A nanobody against a CheW-like protein, edit by edit

A tyrosine near the start of the target chain is the only aromatic residue in this binding site, set among aliphatic side chains and a few charges. The target is a CheW-like domain-containing protein from the bacterial division WOR-3, and the binder is a nanobody. All structures and binding effects here are computed, not measured.

Target sequence: MTYFLKFTIGKIKFATSIEEIKEITRPKEILQAKDLPPNFAGFFELRGEKIVLFDLPSFLGINSDESFEVIVSEIQKRPIGFKVNKVLGIVACSEIFPLPEIVRAKGYLKGIIKQNNELLQVISLSKLISGSRLNSLKKFINQS

Starting nanobody: EVQLVESGGGLVQAGGSLRLSCVASGIISDKEPMAWYRQPPGNERDWVATIFKDKTLGADSVKGRFTVSRDNAKNTLYLQMNSLEPEDTATYYCWDDKLDIWGQGTLVTVSS

Backbone model:
Amino acid sequence: MTYFLKFTIGKIKFATSIEEIKEITRPKEILQAKDLPPNFAGFFELRGEKIVLFDLPSFLGINSDESFEVIVSEIQKRPIGFKVNKVLGIVACSEIFPLPEIVRAKGYLKGIIKQNNELLQVISLSKLISGSRLNSLKKFINQS
Amino acid sequence: EVQLVESGGGLVQAGGSLRLSCVASGIISDKEPMAWYRQPPGNERDWVATIFKDKTLGADSVKGRFTVSRDNAKNTLYLQMNSLEPEDTATYYCWDDKLDIWGQGTLVTVSS
């Protein structure tokens, strides 16, 4: 039995392992910055710490006009925020249905949960942030 | 067979506090998430907060105001609600994921 955080981006429902989640927040302000790596939309402050914001809807090509929430994950001991539309709660799943091989090759899409007449795409937040992206964030911090 | 019974709801003025309890008739395990959800009048059920092992997660709308906890010796899940706002008015439900069961709900009304 594995536990996931359920959330939306646009009209699509996603799930990510609850073990990847540090907290959920809604920043009042997103600070813009030059020279951020691709798919980062700025950063925000949380308890005095600056946290970079990954624009997950844009990365996935999903149109999202709604207000958003941020899932904060700790990736290699660094907090990173992931923009989503709404967090819906926790789901349990014992079976994840496979995706086509070409989709699985991306590494961050892990399968489908079918539950309560809903389809949830399982996504790994840590697989979205490669070591090279982390190194780019270090360079950005040093430039600011 | 586990049954979940919520209690502690009522009428409170904005800015006030309430503590909700959810008593399980069976043993609660740290190995499964338990959660609070709420259903505002005329709306769908919304997630409030979850406890899983030593981790707690809460929806943005209640962050810093609501605290979920559990007392395994009493088979009880708690929701401490502080700084209540009229938008918190809802029927609050306890949920146990392993059993996929809900309690009967306890109504919280927050007046301005």
């Amino acid at each position: 039995m594995t536990y996931f955080l359920k959330f939306t981006i646009g009209k699509i429902k996603f799930a990510t392992s609850i073990e990847e989640i540090k907290e959920i927040t809604r920043p009042k302000e997103i600070l813009q910055a030059k020279d951020l790596p691709p798919n980062f939309a700025g950063f925000f402050e949380l308890r005095g710490e600056k946290i970079v914001l990954f624009d997950l809807p844009s990365f996935l090509g999903i149109n999202s006009d709604e207000s958003f929430e941020v899932i904060v994950s700790e990736i290699q001991k660094r907090p990173i925020g992931f923009k989503v539309n709404k967090v819906l709660g926790i789901v349990a799943c014992s079976e994840i249905f496979p995706l086509p091989e070409i989709v699985r090759a991306k590494g961050y899409l892990k399968g489908i949960i079918k539950q309560n007449n809903e389809l949830l795409q399982v996504i790994s937040l840590s697989k979205l942030i490669s070591g090279s992206r982390l190194n780019s964030l270090k360079k950005f911090i040093n430039q600011s | 067979e586990v049954q979940l019974v919520e209690s502690g709801g009522g009428l409170v003025q904005a800015g006030g506090s309430l503590r909700l309890s959810c008593v399980a008739s069976g043993i609660i395990s740290d190995k499964e998430p338990m959660a609070w959800y709420r259903q505002p009048p005329g709306n769908e059920r919304d997630w409030v907060a979850t406890i899983f092992k030593d981790k707690t997660l809460g929806a943005d709308s209640v962050k810093g105001r609501f605290t979920v906890s559990r007392d395994n010796a009493k088979n009880t899940l708690y929701l401490q609600m502080n700084s209540l706002e009229p938008e918190d008015t809802a029927t609050y439900y306890c949920w146990d994921d392993k059993l996929d069961i809900w309690g009967q709900g306890t109504l919280v009304t927050v007046s301005s």

Numbering runs sequentially along each chain, without an antibody scheme. The nanobody's CDR loops start out facing the target's Tyr3, Ile18 and Ile90, while its framework meets the stretch from Glu23 to Arg26. Each round edits the template, the best nanobody so far.

Would you expect proline 33 to alanine in CDR1, with glycine 58 to tyrosine in CDR2, to loosen the hold on the target? Result: no, the predicted hold tightens, and both edits enter the template. Alanine keeps proline's contact with target Tyr3 but gives up Ile90, while the new tyrosine, like the glycine, only grazes target Ile24. These contacts do not explain the gain.

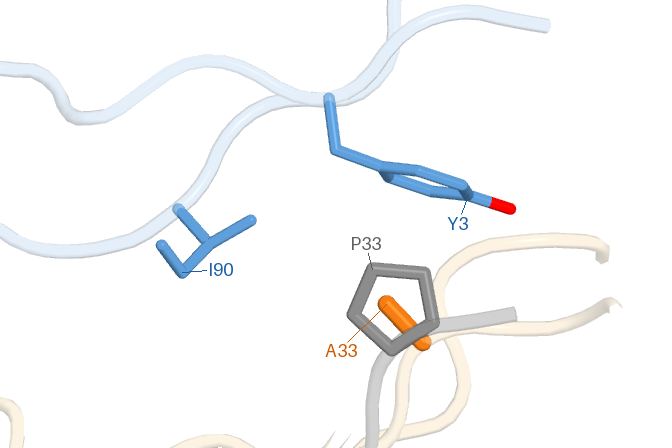
Proline 33 to alanine beside target Tyr3 and Ile90, with the old side chain gray, the new one orange and target residues blue. In every panel, a dashed line is a polar contact in that particular model; the text goes by what most predictions agree on, which may be fewer bonds.

What verdict describes leucine 57 to valine, in CDR2? Result: decline, and a large predicted one. Leucine rests against target Ile18, and valine touches both Ile18 and Ile24. The extra neighbor does not help, perhaps because a shorter side chain that branches near the backbone fits less well.

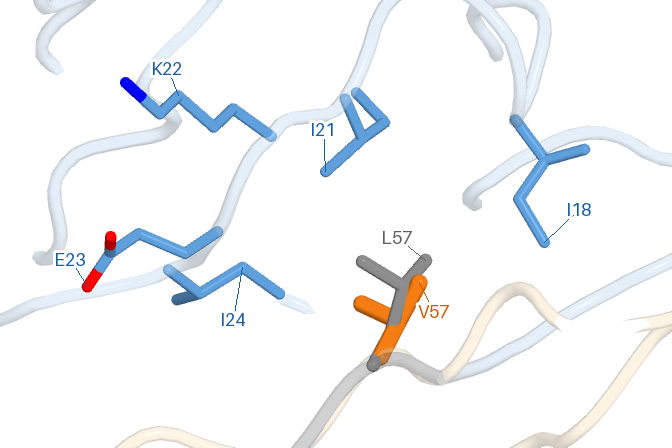
Leucine 57 to valine near target Ile18, Ile21 and Ile24.

What is the expected outcome of phenylalanine 52 to glycine, also in CDR2? Result: probably diminished binding. The ring lies against target Tyr3 and Ile18, whereas glycine makes no lasting contact. The binder's Asp97 also loses its hold on Tyr3, so the ring may support neighboring contacts too.

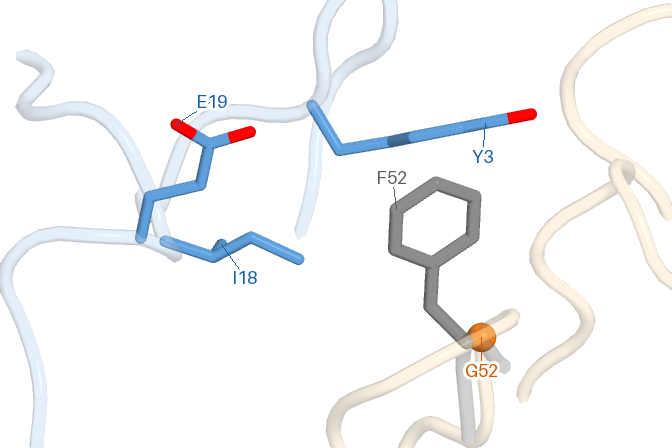
Phenylalanine 52 to glycine near target Tyr3, Ile18 and Glu19.

Should three CDR2 edits, threonine 50 to serine, phenylalanine 52 to methionine and tyrosine 58 to glutamate, go forward? Result: no, they are predicted to undermine binding. Serine lacks threonine's methyl group and nearly loses touch with target Ile90. Methionine keeps target Tyr3 and Ile18 and adds Ile90, while position 58 stays peripheral. The binder's Tyr37 also loses a hydrogen bond to the target Ile90 backbone. No single edit can be blamed.

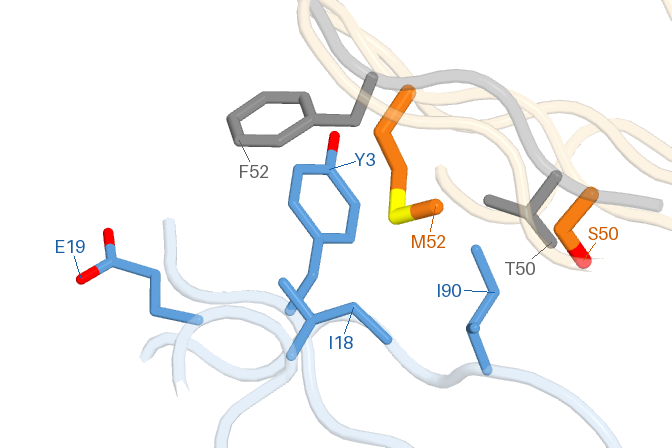
Phenylalanine 52 to methionine and threonine 50 to serine near target Tyr3, Ile18 and Ile90.

Might leucine 57 to phenylalanine bind more poorly? Result: yes, far poorer binding is expected. Leucine sits against target Ile18, but the variant yields no reliable bound structure, so its contacts are unknown. Together with valine, this suggests that shape matters here beyond simple hydrophobicity.

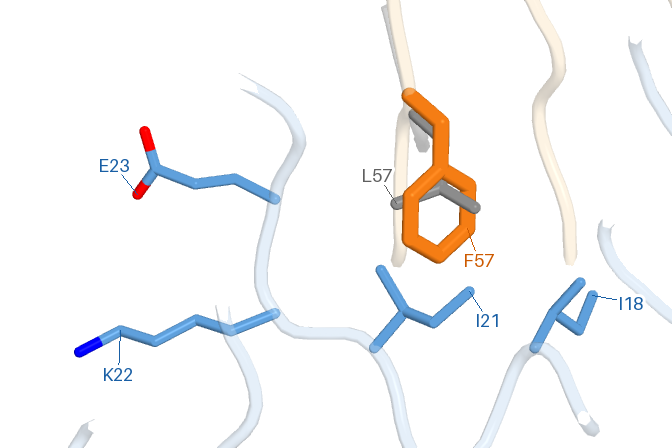
Leucine 57 to phenylalanine near target Ile18 and Ile21.

Is binding lower or higher after aspartate 97 to valine, in CDR3? Result: much higher in the prediction, and valine joins the template. Aspartate hydrogen-bonds to target Tyr3 and touches Ala92. Valine gives up that bond but nestles against Tyr3, Ile90, Val91 and Ala92. This largely nonpolar patch probably suits a hydrocarbon better than a charge that must shed water.

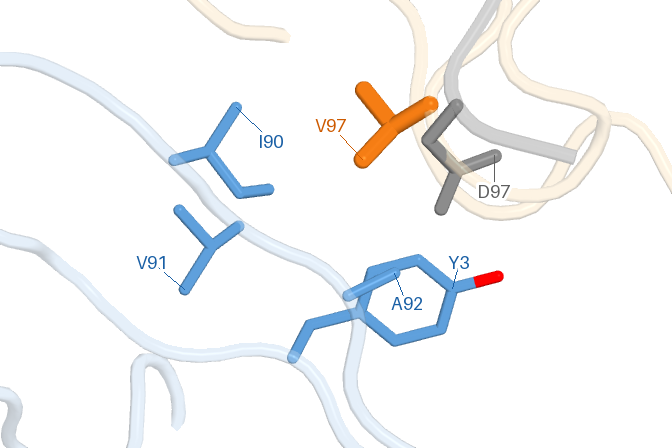
Aspartate 97 to valine among target Tyr3, Ile90, Val91 and Ala92.

Would you expect phenylalanine 52 to tryptophan, with lysine 98 to glycine and leucine 99 to arginine in CDR3, to loosen the hold? Result: no, the modelled hold tightens, and all three are kept. Tryptophan covers target Tyr3, Ile18 and Glu19, as phenylalanine does, but with a broader ring. Glycine largely gives up lysine's contact with target Met1, and neither residue at 99 engages the target steadily. Elsewhere, binder Lys55 regains target Ile18 and binder Lys63 hydrogen-bonds to target Thr25. The credit belongs to the set.

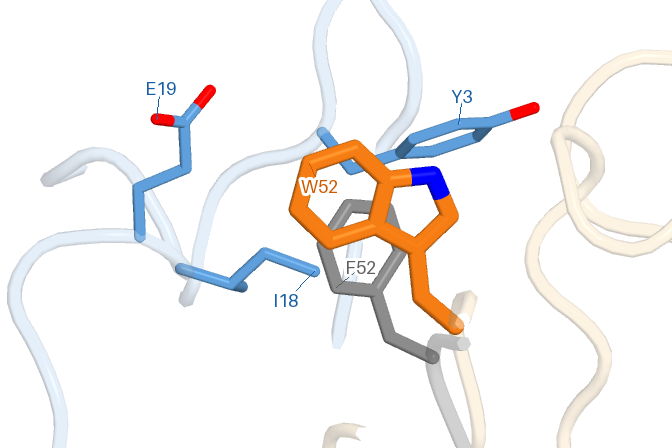
Phenylalanine 52 to tryptophan near target Tyr3, Ile18 and Glu19.

What verdict describes valine 97 to isoleucine? Result: decline, as computed. Isoleucine keeps target Tyr3, Ile90 and Ala92 but loses Val91. Even one extra carbon may stop the side chain from settling as closely.

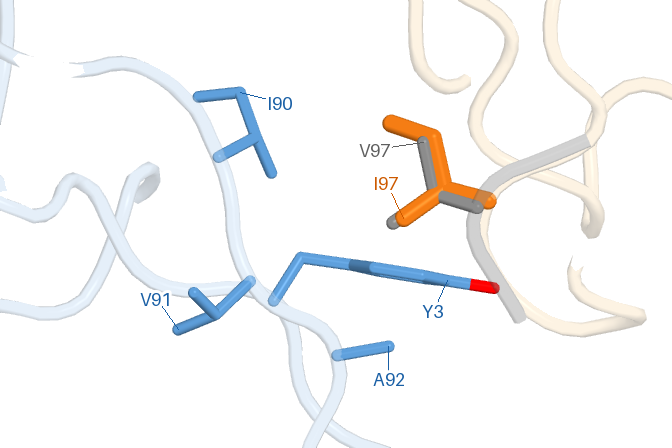
Valine 97 to isoleucine among target Tyr3, Ile90, Val91 and Ala92.

What is the expected outcome of valine 97 to tryptophan? Result: probably much diminished binding. Tryptophan also keeps target Tyr3, Ile90 and Ala92 while losing Val91. New polar contacts elsewhere, including a salt bridge from binder Asp60 to target Arg26, do not compensate. Space at 97 appears limited.

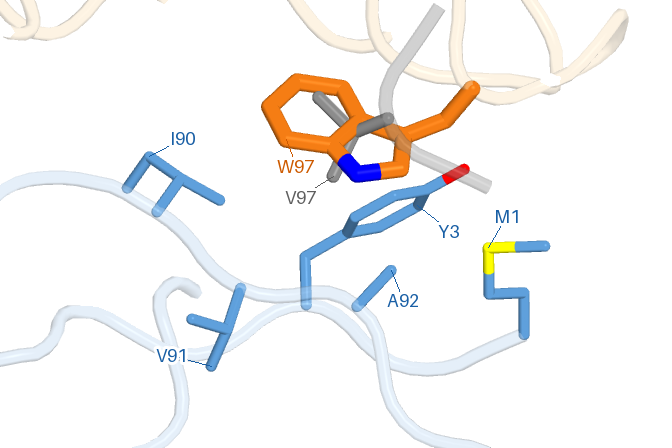
Valine 97 to tryptophan near target Tyr3, Ile90, Val91 and Ala92.

Should tryptophan 52 to arginine go forward? Result: it is optional, since predicted binding is about the same, and the template keeps tryptophan. Arginine still lies against target Tyr3 and Ile18, and it turns the contact with Glu19 into a salt bridge. Its long chain and charge may together make up for the ring.

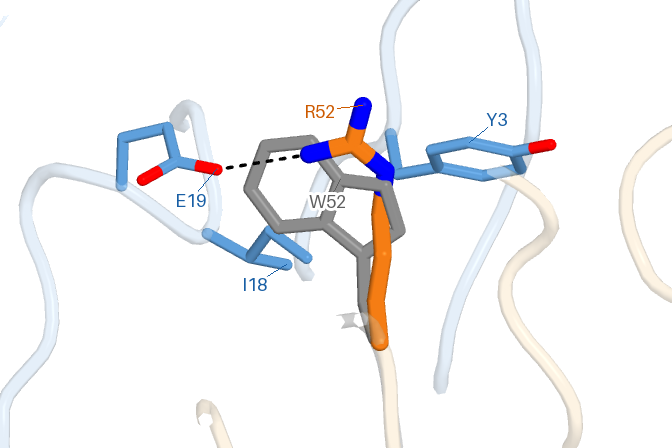
Tryptophan 52 to arginine near target Tyr3, Ile18 and Glu19.

Might alanine 33 to asparagine with alanine 35 to proline, both in CDR1, bind more poorly? Result: yes, poorer binding is expected. Position 33 still touches target Tyr3 but loses the hydrogen bond its backbone makes to that residue in the template. Proline presses on target Ile90, which alanine only brushes, but its rigid ring may strain the backbone. Either edit could be responsible.

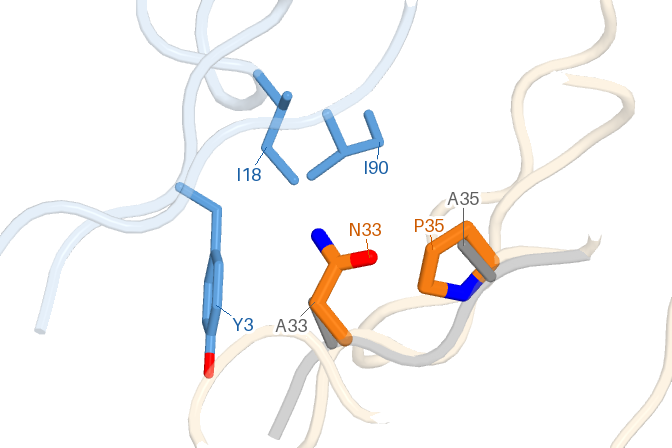
Alanine 33 to asparagine and alanine 35 to proline near target Tyr3 and Ile90.

Is binding lower or higher after lysine 31 to tryptophan in CDR1, valine 97 to phenylalanine and glycine 98 to asparagine? Result: much lower in the prediction. Position 31 loses its faint contact with target Tyr3, while asparagine adds a hydrogen bond to it. Phenylalanine loses target Val91, like the other larger residues at 97, making it a plausible but unproven cause.

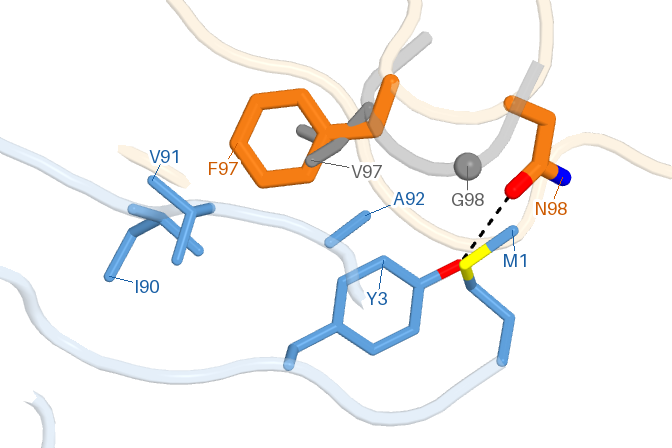
Valine 97 to phenylalanine and glycine 98 to asparagine near target Tyr3, Ile90 and Val91.

Would you expect tyrosine 58 to phenylalanine to loosen the hold? Result: no, the predicted hold is about the same, and tyrosine stays. Both rings only skim target Ile24, so the hydroxyl seems dispensable. The salt bridge from binder Asp60 to target Arg26 reappears without evident benefit.

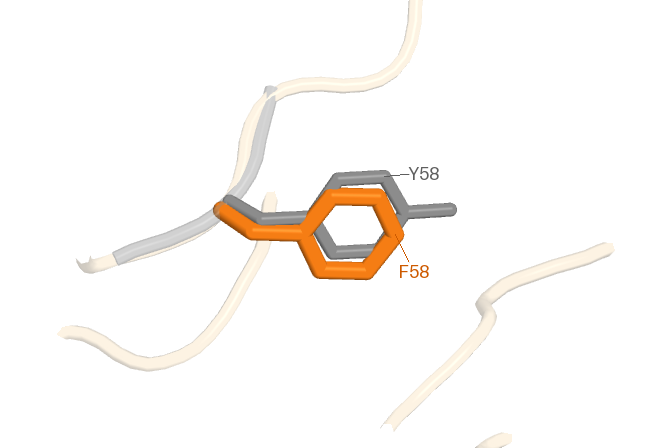
Tyrosine 58 to phenylalanine, with no target residue close enough to be drawn.

How would you sum up the effect of glycine 98 to tyrosine? Result: essentially none is predicted, and glycine stays. Tyrosine leans on target Met1 and Tyr3, which glycine hardly reaches. Added contact at this apparent edge of the site seems to be worth little.

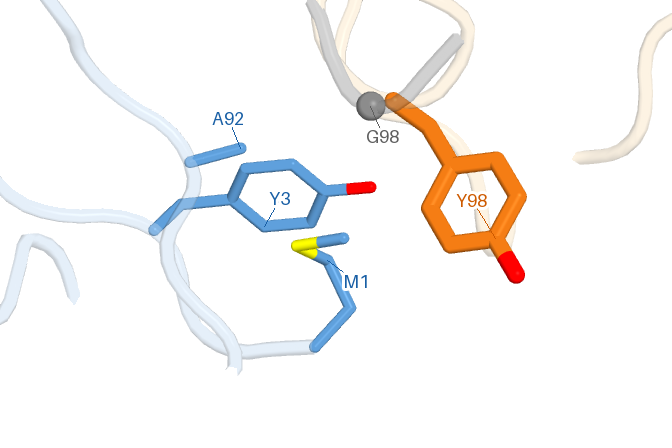
Glycine 98 to tyrosine near target Met1, Tyr3 and Ala92.

What is the expected outcome of glutamate 32 to tyrosine in CDR1, alanine 33 to asparagine and glycine 98 to asparagine? Result: probably much diminished binding. Position 32 loses its light touch on target Tyr3, and position 33 again loses its backbone hydrogen bond. Binder Asn98 both touches and hydrogen-bonds to target Tyr3, without rescuing the set. Each asparagine has now appeared in two losing combinations, though never alone.

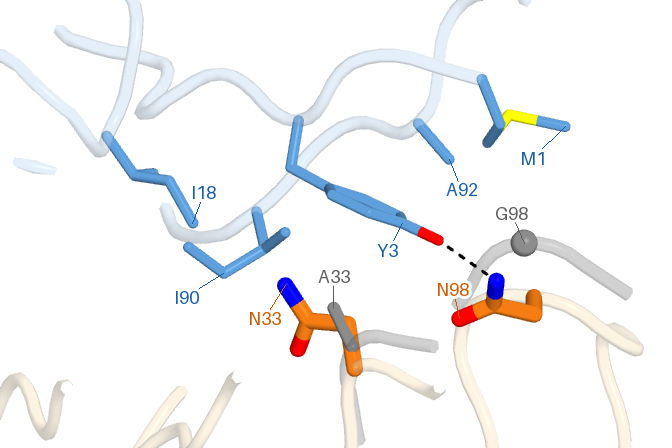
Alanine 33 to asparagine and glycine 98 to asparagine near target Met1, Tyr3 and Ile90.

Should tryptophan 52 to arginine, lysine 55 to serine in CDR2 and glycine 98 to valine go forward? Result: no, they are predicted to undermine binding severely. Lysine lies along target Ile18 and Glu19 and hydrogen-bonds to the Ile21 backbone, all of which the short serine loses. Arginine now touches only target Tyr3, and binder Leu57 also slips off Ile18. Valine adds contact with target Met1 and Tyr3. Since arginine alone is tolerated, losing the lysine is the leading suspect, though that edit is not isolated.

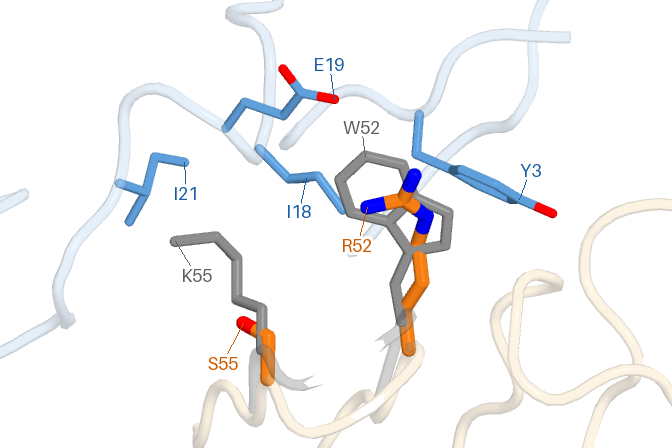
Tryptophan 52 to arginine and lysine 55 to serine near target Tyr3, Ile18, Glu19 and Ile21.

The best design is the template from round seven, carrying Ala33, Trp52, Tyr58, Val97, Gly98 and Arg99. Its predicted binding is far better than the starting nanobody's, and its interface is modelled with confidence.

Final nanobody: EVQLVESGGGLVQAGGSLRLSCVASGIISDKEAMAWYRQPPGNERDWVATIWKDKTLYADSVKGRFTVSRDNAKNTLYLQMNSLEPEDTATYYCWDVGRDIWGQGTLVTVSS

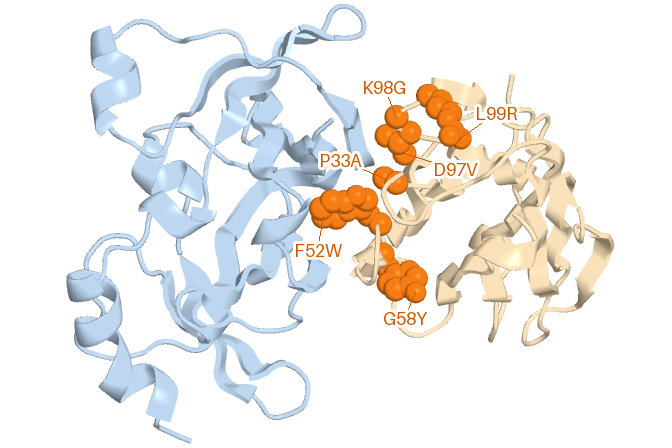
The final complex, with the target pale blue, the binder pale orange and side chains that differ from the start as orange spheres.

What does this target want from a binder? Above all, the predictions favor a small nonpolar side chain at binder position 97, where valine fits target Tyr3, Ile90, Val91 and Ala92. Around target Ile18, they favor leucine at 57 and a large side chain at 52, with tryptophan and arginine doing about equally well. Less directly, they support keeping Lys55, Thr50 and Ala33. The binder's Tyr37, Trp47, Asp60, Lys63 and Trp95 complete the modelled interface along the target's two contact stretches, around Ile24 and Ile90, but no round tests them.

The predictions argue against aspartate or anything larger than valine at 97, valine or phenylalanine at 57, and glycine at 52, and they cast suspicion on asparagine at 33 and 98. Positions 58 and 98 otherwise allow some variation. Overall, they favor a close fit on the target's nonpolar patches over simply adding contacts.